Client: The target is the endoribonuclease YbeY from Alphaproteobacteria: MSALPLIDIAVESTLWEKAPDVYGWAAAAIGEAVLKSHVKLKPGAEISLLLADDAAIRKLNAQWRGKDQPTNVLSFPAPGAVEARPALGDIAIAYETCVREAEAEHKSFRAHVTHLIAHGFLHLIGFDHEEEAQAVEMEALEREILAALGIHDPYAAFVTGIE

The starting design is a 74-residue minibinder: SLEEALERARKLLRRAVELLREAGASGDYEVEILVMRNGALFVRIQRKGETGKKRNRQVRNDEDIERAVRRALR

Folding the sequences together gives this model.
């Protein structure tokens, strides 16, 4: 039996005032990810979500990952067995990078941010994509999560027209 | 439904206010319940006049509100 986690949202960047629905997107993404992953969590387990900007993420990326550049999402899993943690860890998401990526990929901002939050959550519970087999498994799960939320497959192959 | 979410929010708000009153903190805090279109609820509890980062905690029931109030009073 899986308990649903509780999300603690800290607004680091006022840019996120432009997307007040993000609280609901986070709740939907993480709730569906628990359902589809079948992960077992401690009752009352919490997740911290930091609504950041490129500057804040760049500092975190440099300090924690050794890269001095912005990225869309960072995940910091808490230590210990997933089912025993009172806190699952932290997810940080960068507003401007998400805007640019959504535009470049012709996705709605909602769809892109929802996907990235689900992605970050799967990292908190132990999924990764360092190897091909792991990537295939994680992406398949992400597709199931997003489909349940009415969001088009984020990993769909690009198909060019016939000439 | 949104109507059900609003009713839940009203009950949780009353509970938070009651707990703050019981703690002798009535009038010292602002309490807001954020109601999302999909029915998710978040509580924001801040000391009046306090500036800084907004913390928004998801809540589903009285136990979650009790925990949120305890944290705000620390």
């Amino acid at each position: 039996m899986s308990a649903l986690p509780l999300i603690d949202i800290a607004v680091e960047s006022t840019l996120w005032e432009k997307a007040p629905d993000v609280y609901g997107w986070a709740a939907a993404a993480i709730g569906e990810a628990v359902l589809k992953s079948h992960v077992k969590l401690k009752p009352g387990a919490e997740i911290s979500l930091l609504l950041a900007d490129d500057a804040a993420i760049r500092k975190l990326n440099a300090q924690w990952r050794g890269k001095d550049q912005p990225t869309n999402v960072l995940s910091f899993p808490a230590p210990g067995a997933v089912e025993a943690r009172p806190a699952l860890g932290d997810i940080a998401i960068a507003y401007e990078t998400c805007v640019r990526e959504a535009e470049a990929e012709h996705k709605s901002f909602r769809a892109h941010v929802t996907h990235l939050i689900a992605h970050g959550f799967l990292h908190l519970i132990g999924f990764d994509h360092e190897e091909e087999a792991q990537a295939v498994e994680m992406e398949a799960l992400e597709r199931e999560i997003l489909a349940a939320l009415g969001i088009h497959d984020p990993y769909a192959a690009f198909v060019t027209g016939i000439e | 439904s949104l109507e059900e979410a609003l009713e839940r929010a009203r009950k949780l708000l009353r509970r938070a206010v009651e707990l703050l009153r019981e703690a002798g903190a009535s009038g010292d805090y602002e309490v807001e319940i954020l109601v999302m279109r999909n029915g998710a609820l978040f509580v924001r509890i801040q000391r009046k006049g306090e500036t800084g980062k907004k913390r928004n905690r998801q809540v589903r029931n009285d136990e979650d509100i009790e925990r949120a109030v305890r944290r705000a009073l620390r």

Where do they meet?

Consultant: Every structure and binding outcome here is a computational prediction, not a measurement. The binder's third strand and the loop before it pair with the target's backbone at Ile7, Ile9 and Val11. Nearby binder side chains rest against a target helix at Tyr23 and Gly24, while basic ones form salt bridges with the target's Asp8, Glu12 and Glu46. Each variant is compared with the template, meaning the best design so far.

Client: The binder's Lys54, in that loop, shares a backbone hydrogen bond with the target's Val11. Does K54L leave affinity intact?

Consultant: Yes, predicted affinity is intact. Leucine loses that bond and only grazes the target's Ile9, Ala10 and Val11, suggesting that this end of the pairing has some slack. Without a gain, the template stays.

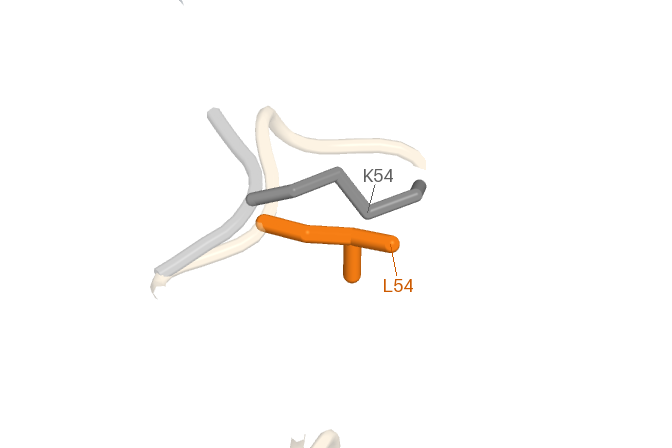
K54L is shown with the old side chain gray and the new one orange; target residues, otherwise blue, are too distant to appear. Throughout, dashed lines are the polar contacts of just the one model drawn; the text counts only contacts that most of the models share.

Client: On the binder's third strand, Asn56 bonds to the target's Ile9 backbone through both backbone and side chain, and touches and hydrogen-bonds to Tyr23. Should N56E go into affinity maturation?

Consultant: No; it is predicted to undermine binding. Glutamate keeps the backbone pairing and the Tyr23 contacts but loses the side-chain bond to Ile9. Its longer reach may also place a charge awkwardly against this fairly nonpolar patch.

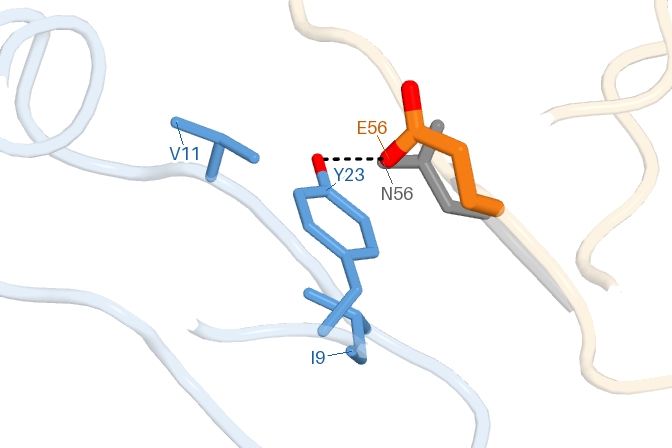
N56E is shown with the target's Ile9, Val11 and Tyr23.

Client: Met36, on the binder's first strand, lies against the target's Tyr23 and Gly24. Can M36E be regarded as beneficial?

Consultant: No, it is predicted to be inconsequential. Glutamate keeps that packing and hydrogen-bonds to the Gly24 backbone, but sits near the target's negatively charged Asp21. The bond and the repulsion may cancel.

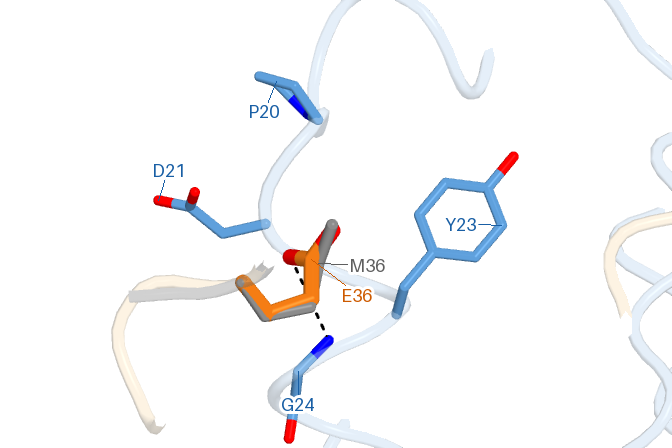
M36E is shown with the target's Pro20, Asp21, Tyr23 and Gly24.

Client: Leu34, on the same binder strand, also touches the target's Tyr23. What does L34Y do to affinity?

Consultant: Nothing meaningful; modelled affinity holds steady. Tyrosine makes no lasting contact with the target, so the leucine's contact probably contributes little.

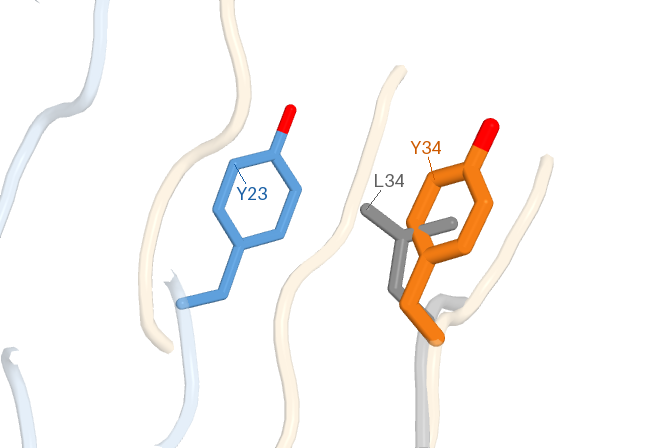
L34Y is shown with the target's Tyr23.

Client: Gln58, on the binder's third strand, nestles against the target's Leu6 and Ile7, bonding to the Ile7 backbone through both backbone and side chain. True or false: Q58V strengthens binding.

Consultant: False; predicted binding gets much weaker. Valine retains the packing and backbone pairing but has no amide for the side-chain bond, a likely cause of the drop. Elsewhere, the binder's Asp64 loses contact with the target's Leu6, while the binder's Arg57 gains a salt bridge to the target's Glu46.

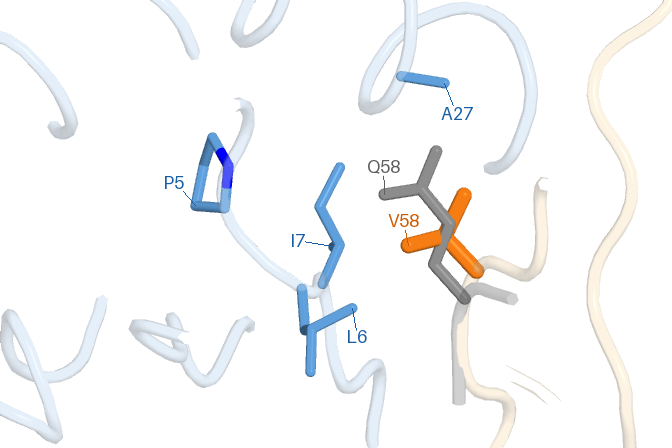
Q58V is shown with the target's Pro5, Leu6, Ile7 and Ala27.

Client: Phe42, on the binder's second strand, presses against the target's Ile9 and Tyr23. Does F42M leave affinity intact?

Consultant: No, computed affinity drops sharply. Methionine touches the same residues, and the binder's Arg55 and Arg67 gain contacts with the target's Ala10 and Leu6, respectively. However, the binder's Gln58 loses its side-chain bond to Ile7. A rigid aromatic ring may support the interface in a way that a flexible chain cannot.

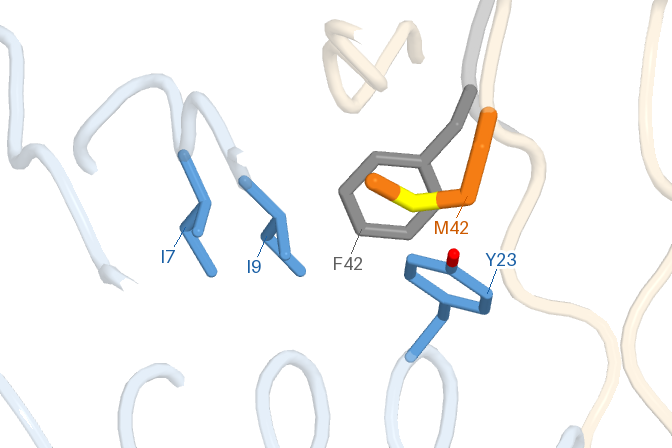
F42M is shown with the target's Ile7, Ile9 and Tyr23.

Client: Arg44, on the binder's second strand, only brushes the target's Tyr23, while Gln58 holds the target's Leu6 and Ile7. Should R44L with Q58K go into maturation?

Consultant: No; the pair is predicted to undermine binding severely. No reliable bound arrangement emerges, so there are no new contacts to interpret. Losing the glutamine amide is a plausible cause, but this variant cannot separate the two substitutions.

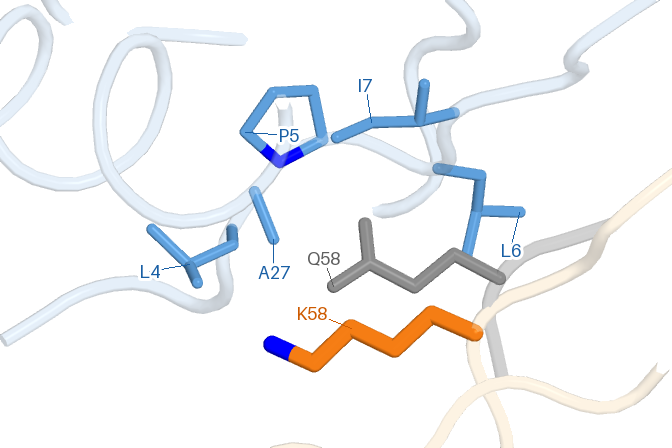
Q58K is shown with the target's Leu4, Pro5, Leu6, Ile7 and Ala27.

Client: Arg57, on the binder's third strand, lies against the target's Asp8 and forms a salt bridge with it. Can R57K, together with R44M at the position skimming Tyr23, be regarded as beneficial?

Consultant: No, the pair looks inconsequential in the predictions. Lysine keeps the salt bridge, Met44 finds no stable partner, and the binder's Arg55 gains contact with the target's Ala10. Either positive side chain seems adequate opposite Asp8.

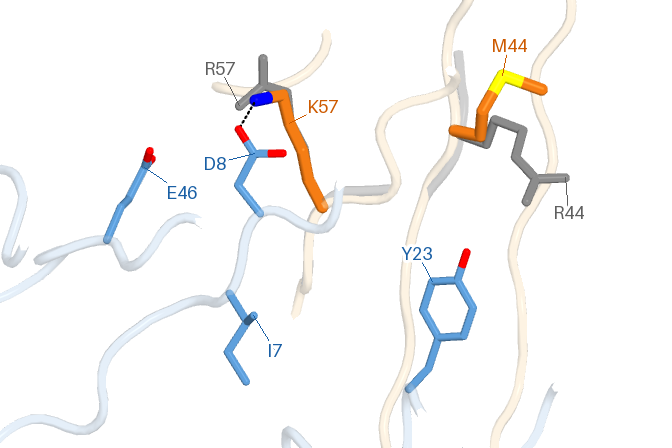
R57K and R44M are shown with the target's Ile7, Asp8, Tyr23 and Glu46.

Client: The binder's Gln58 touches the target's Leu6 and Ile7 and bonds to the latter's backbone. What does Q58M do to affinity?

Consultant: It lowers predicted affinity, so the starting design remains the template. Methionine keeps the backbone pairing and packing with Ile7, but loses the Leu6 contact and the side-chain bond. Similar length apparently cannot replace the amide.

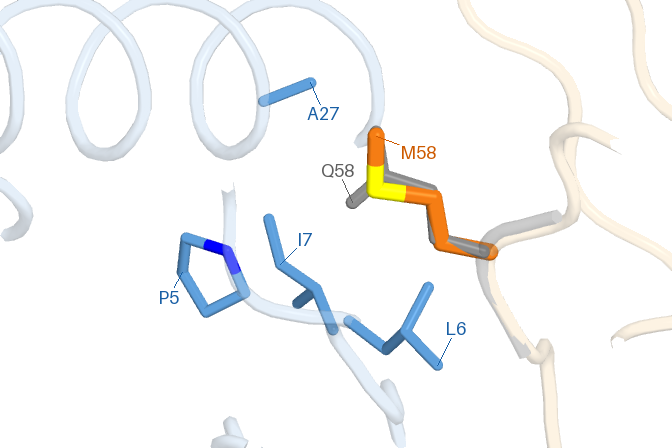
Q58M is shown with the target's Pro5, Leu6, Ile7 and Ala27.

Client: The binder's Lys54 pairs with the target's Val11, and its Asn56 with the target's Ile9 while also engaging Tyr23. True or false: K54R with N56D strengthens binding.

Consultant: True, predicted binding improves, and this variant becomes the template. Arg54 keeps the Val11 backbone bond. Asp56 keeps the Ile9 pairing and Tyr23 contacts but loses the side-chain bond to Ile9, just as glutamate does, so that bond is evidently dispensable here. The contacts don't explain the gain, and neither substitution can take sole credit.

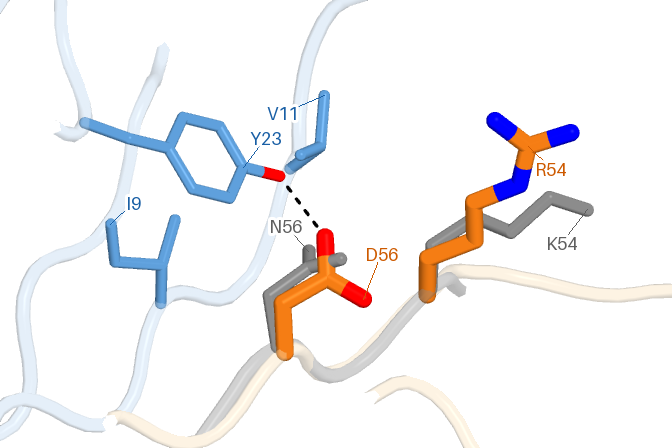
N56D and K54R are shown with the target's Ile9, Val11 and Tyr23.

Client: Arg37, in a binder loop, makes only glancing contact with the target's Asp21. Does R37E leave affinity intact?

Consultant: Predicted affinity actually increases, and R37E joins the template. Glutamate has no persistent target contact, so the interface offers no clear explanation. Charge alone would have favored arginine near an aspartate.

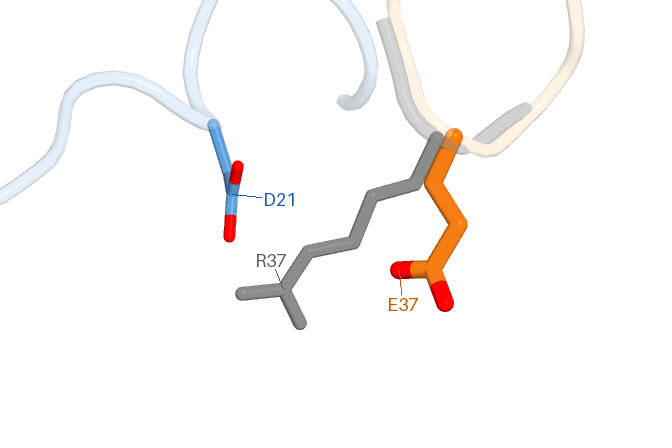
R37E is shown with the target's Asp21.

Client: The binder's Phe42 rests on the target's Ile9 and Tyr23. Should F42Y go into maturation?

Consultant: It is optional; predicted binding seems unaffected, and the template keeps phenylalanine. Tyrosine preserves the packing and adds a hydrogen bond to the Tyr23 backbone. Taken with the methionine result, this suggests that the ring is what matters.

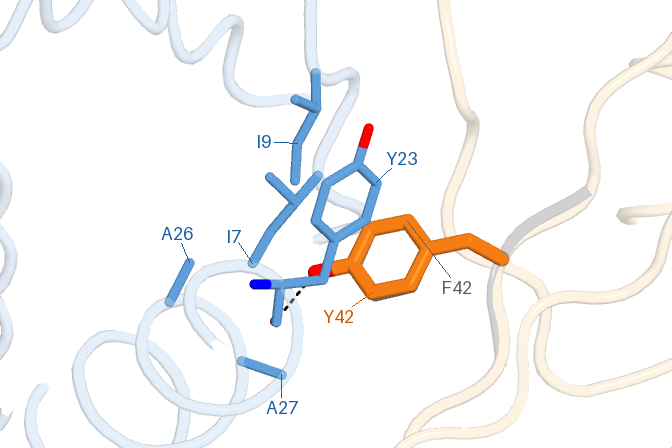
F42Y is shown with the target's Ile7, Ile9, Tyr23, Ala26 and Ala27.

Client: Arg14, on the binder's first helix, has no regular contact with the target. Can R14E be regarded as beneficial?

Consultant: No, its computed effect is negligible. Glutamate finds no target partner either, so the charge reversal is probably too remote to matter.

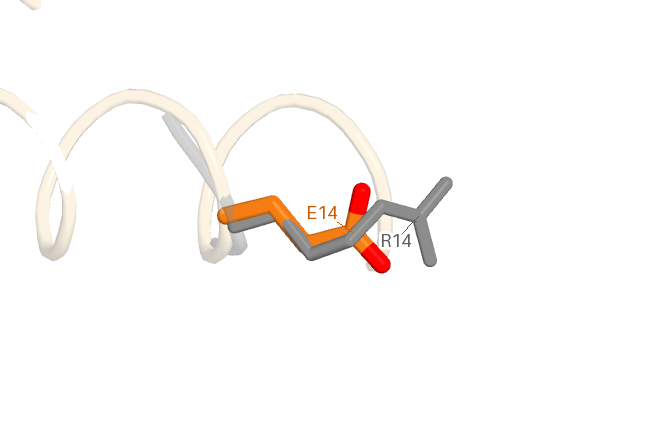
R14E is shown with no target residue near enough to draw.

Client: The template's Asp56 pairs with the target's Ile9, and touches and hydrogen-bonds to Tyr23. What does D56Y do to affinity?

Consultant: It raises predicted affinity, and Tyr56 enters the template. The backbone pairing survives, while the Tyr23 hydrogen bond goes and the ring lies against both Val11 and Tyr23 of the target. Covering that nonpolar patch may be worth more than the bond. Elsewhere in the binder, Phe42 reaches the target's Ala27, Arg57 gains a salt bridge to Glu46, and Arg55 loses its bridge to Asp8.

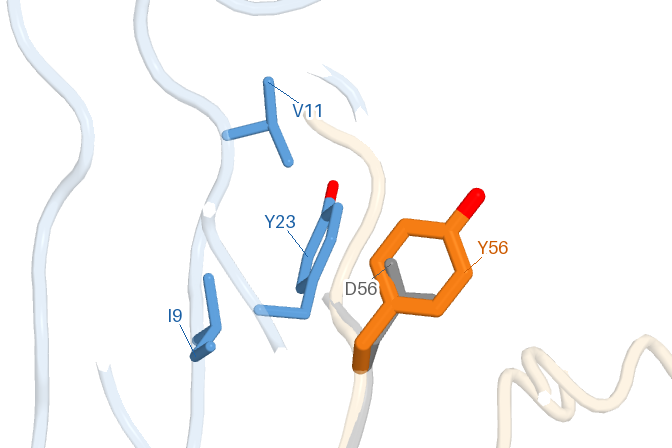
D56Y is shown with the target's Ile9, Val11 and Tyr23.

Client: The binder's Met36 still sits against the target's Tyr23 and Gly24. True or false: M36Y strengthens binding.

Consultant: False; modelled binding is essentially unchanged, so methionine stays. Tyrosine keeps those contacts, touches the target's Asp21 and hydrogen-bonds to its Pro20 backbone. The binder's Arg55 regains its bridge to Asp8 as Arg57 loses its bridge to Glu46. Extra contacts from position 36 seem to add little.

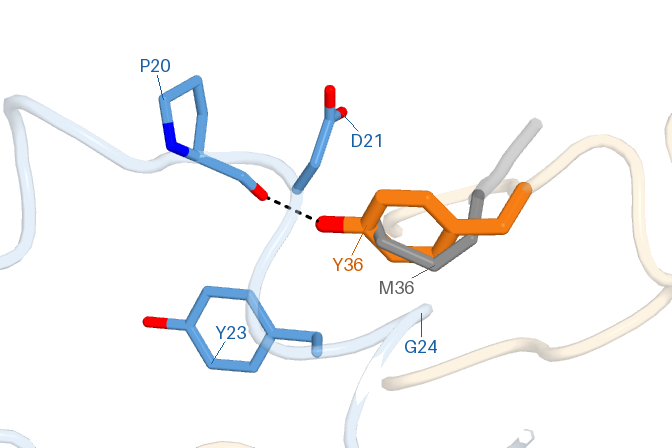
M36Y is shown with the target's Pro20, Asp21, Tyr23 and Gly24.

Client: In this template, Gln58 retains its packing on the target's Leu6 and Ile7 and its bonds to Ile7. Does Q58M leave affinity intact here?

Consultant: No, predicted affinity drops. Methionine again keeps the Ile7 pairing and packing but gives up the side-chain bond and Leu6. The binder's Arg60 also loses its bond to the target's Pro5 backbone, and the binder's Asp64 loses Leu6. Glutamine may help seat this whole end of the interface.

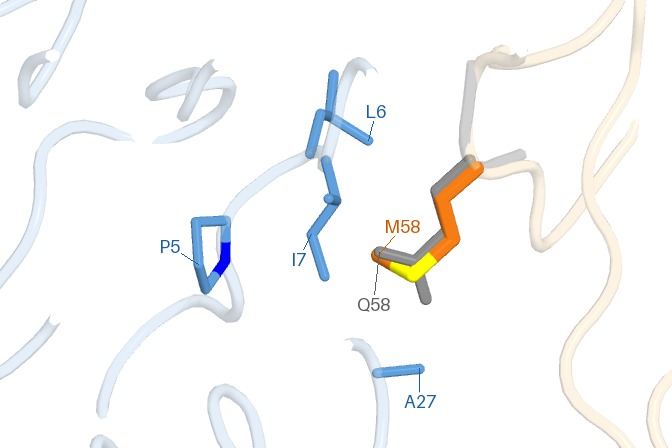
Q58M is shown with the target's Pro5, Leu6, Ile7 and Ala27.

Client: Arg55, on the binder's third strand, now leans on the target's Ala10. Should R55F go into maturation?

Consultant: It is optional; binding is expected to be unaffected, and arginine stays. Phenylalanine also touches Ala10, suggesting that this contact needs no charge.

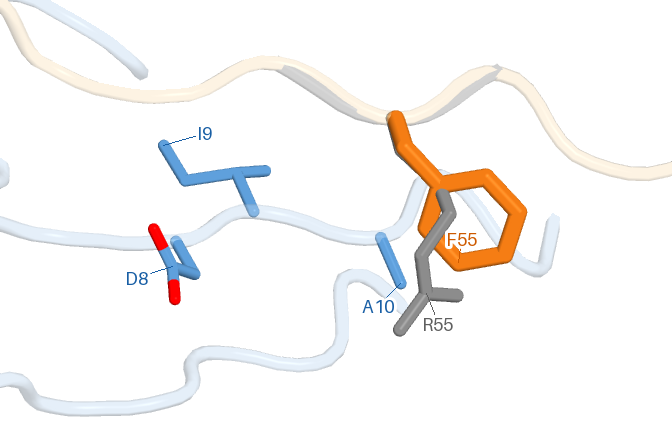
R55F is shown with the target's Asp8, Ile9 and Ala10.

Client: Which design is best overall?

Consultant: The one carrying R37E, K54R and N56Y, with position 56 changed by way of aspartate. It is predicted to bind far better than the start, and its interface is modelled with confidence: SLEEALERARKLLRRAVELLREAGASGDYEVEILVMENGALFVRIQRKGETGKRRYRQVRNDEDIERAVRRALR

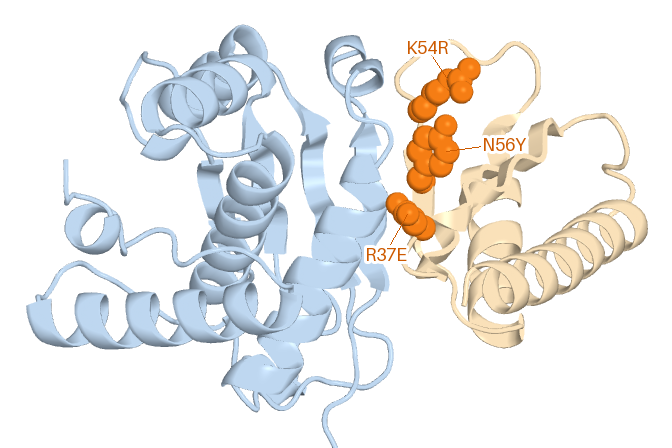
The final complex shows the target in pale blue and the binder in pale orange, with side chains that differ from the start as orange spheres.

Client: What does this target want from a binder?

Consultant: The predictions favor a binder strand paired with the target's backbone at Ile7 and Ile9, supported by three side chains. Glutamine at 58 bonds to the Ile7 backbone, an aromatic ring at 42 covers Ile9 and Tyr23, and tyrosine at 56 covers Val11 and Tyr23. The favored design also keeps positive side chains, Arg57 and Arg71, facing the target's Asp8 and Glu46. Binder Glu37 is favored for unclear reasons, and Arg54 has support only as part of a pair.

Binder positions 14, 34, 36 and 55 appear tolerant, and added hydrogen bonds alone bring no predicted gain at 36 or 42. The changes to avoid are replacing Gln58, exchanging the ring at 42 for a flexible chain such as methionine, and putting glutamate at 56.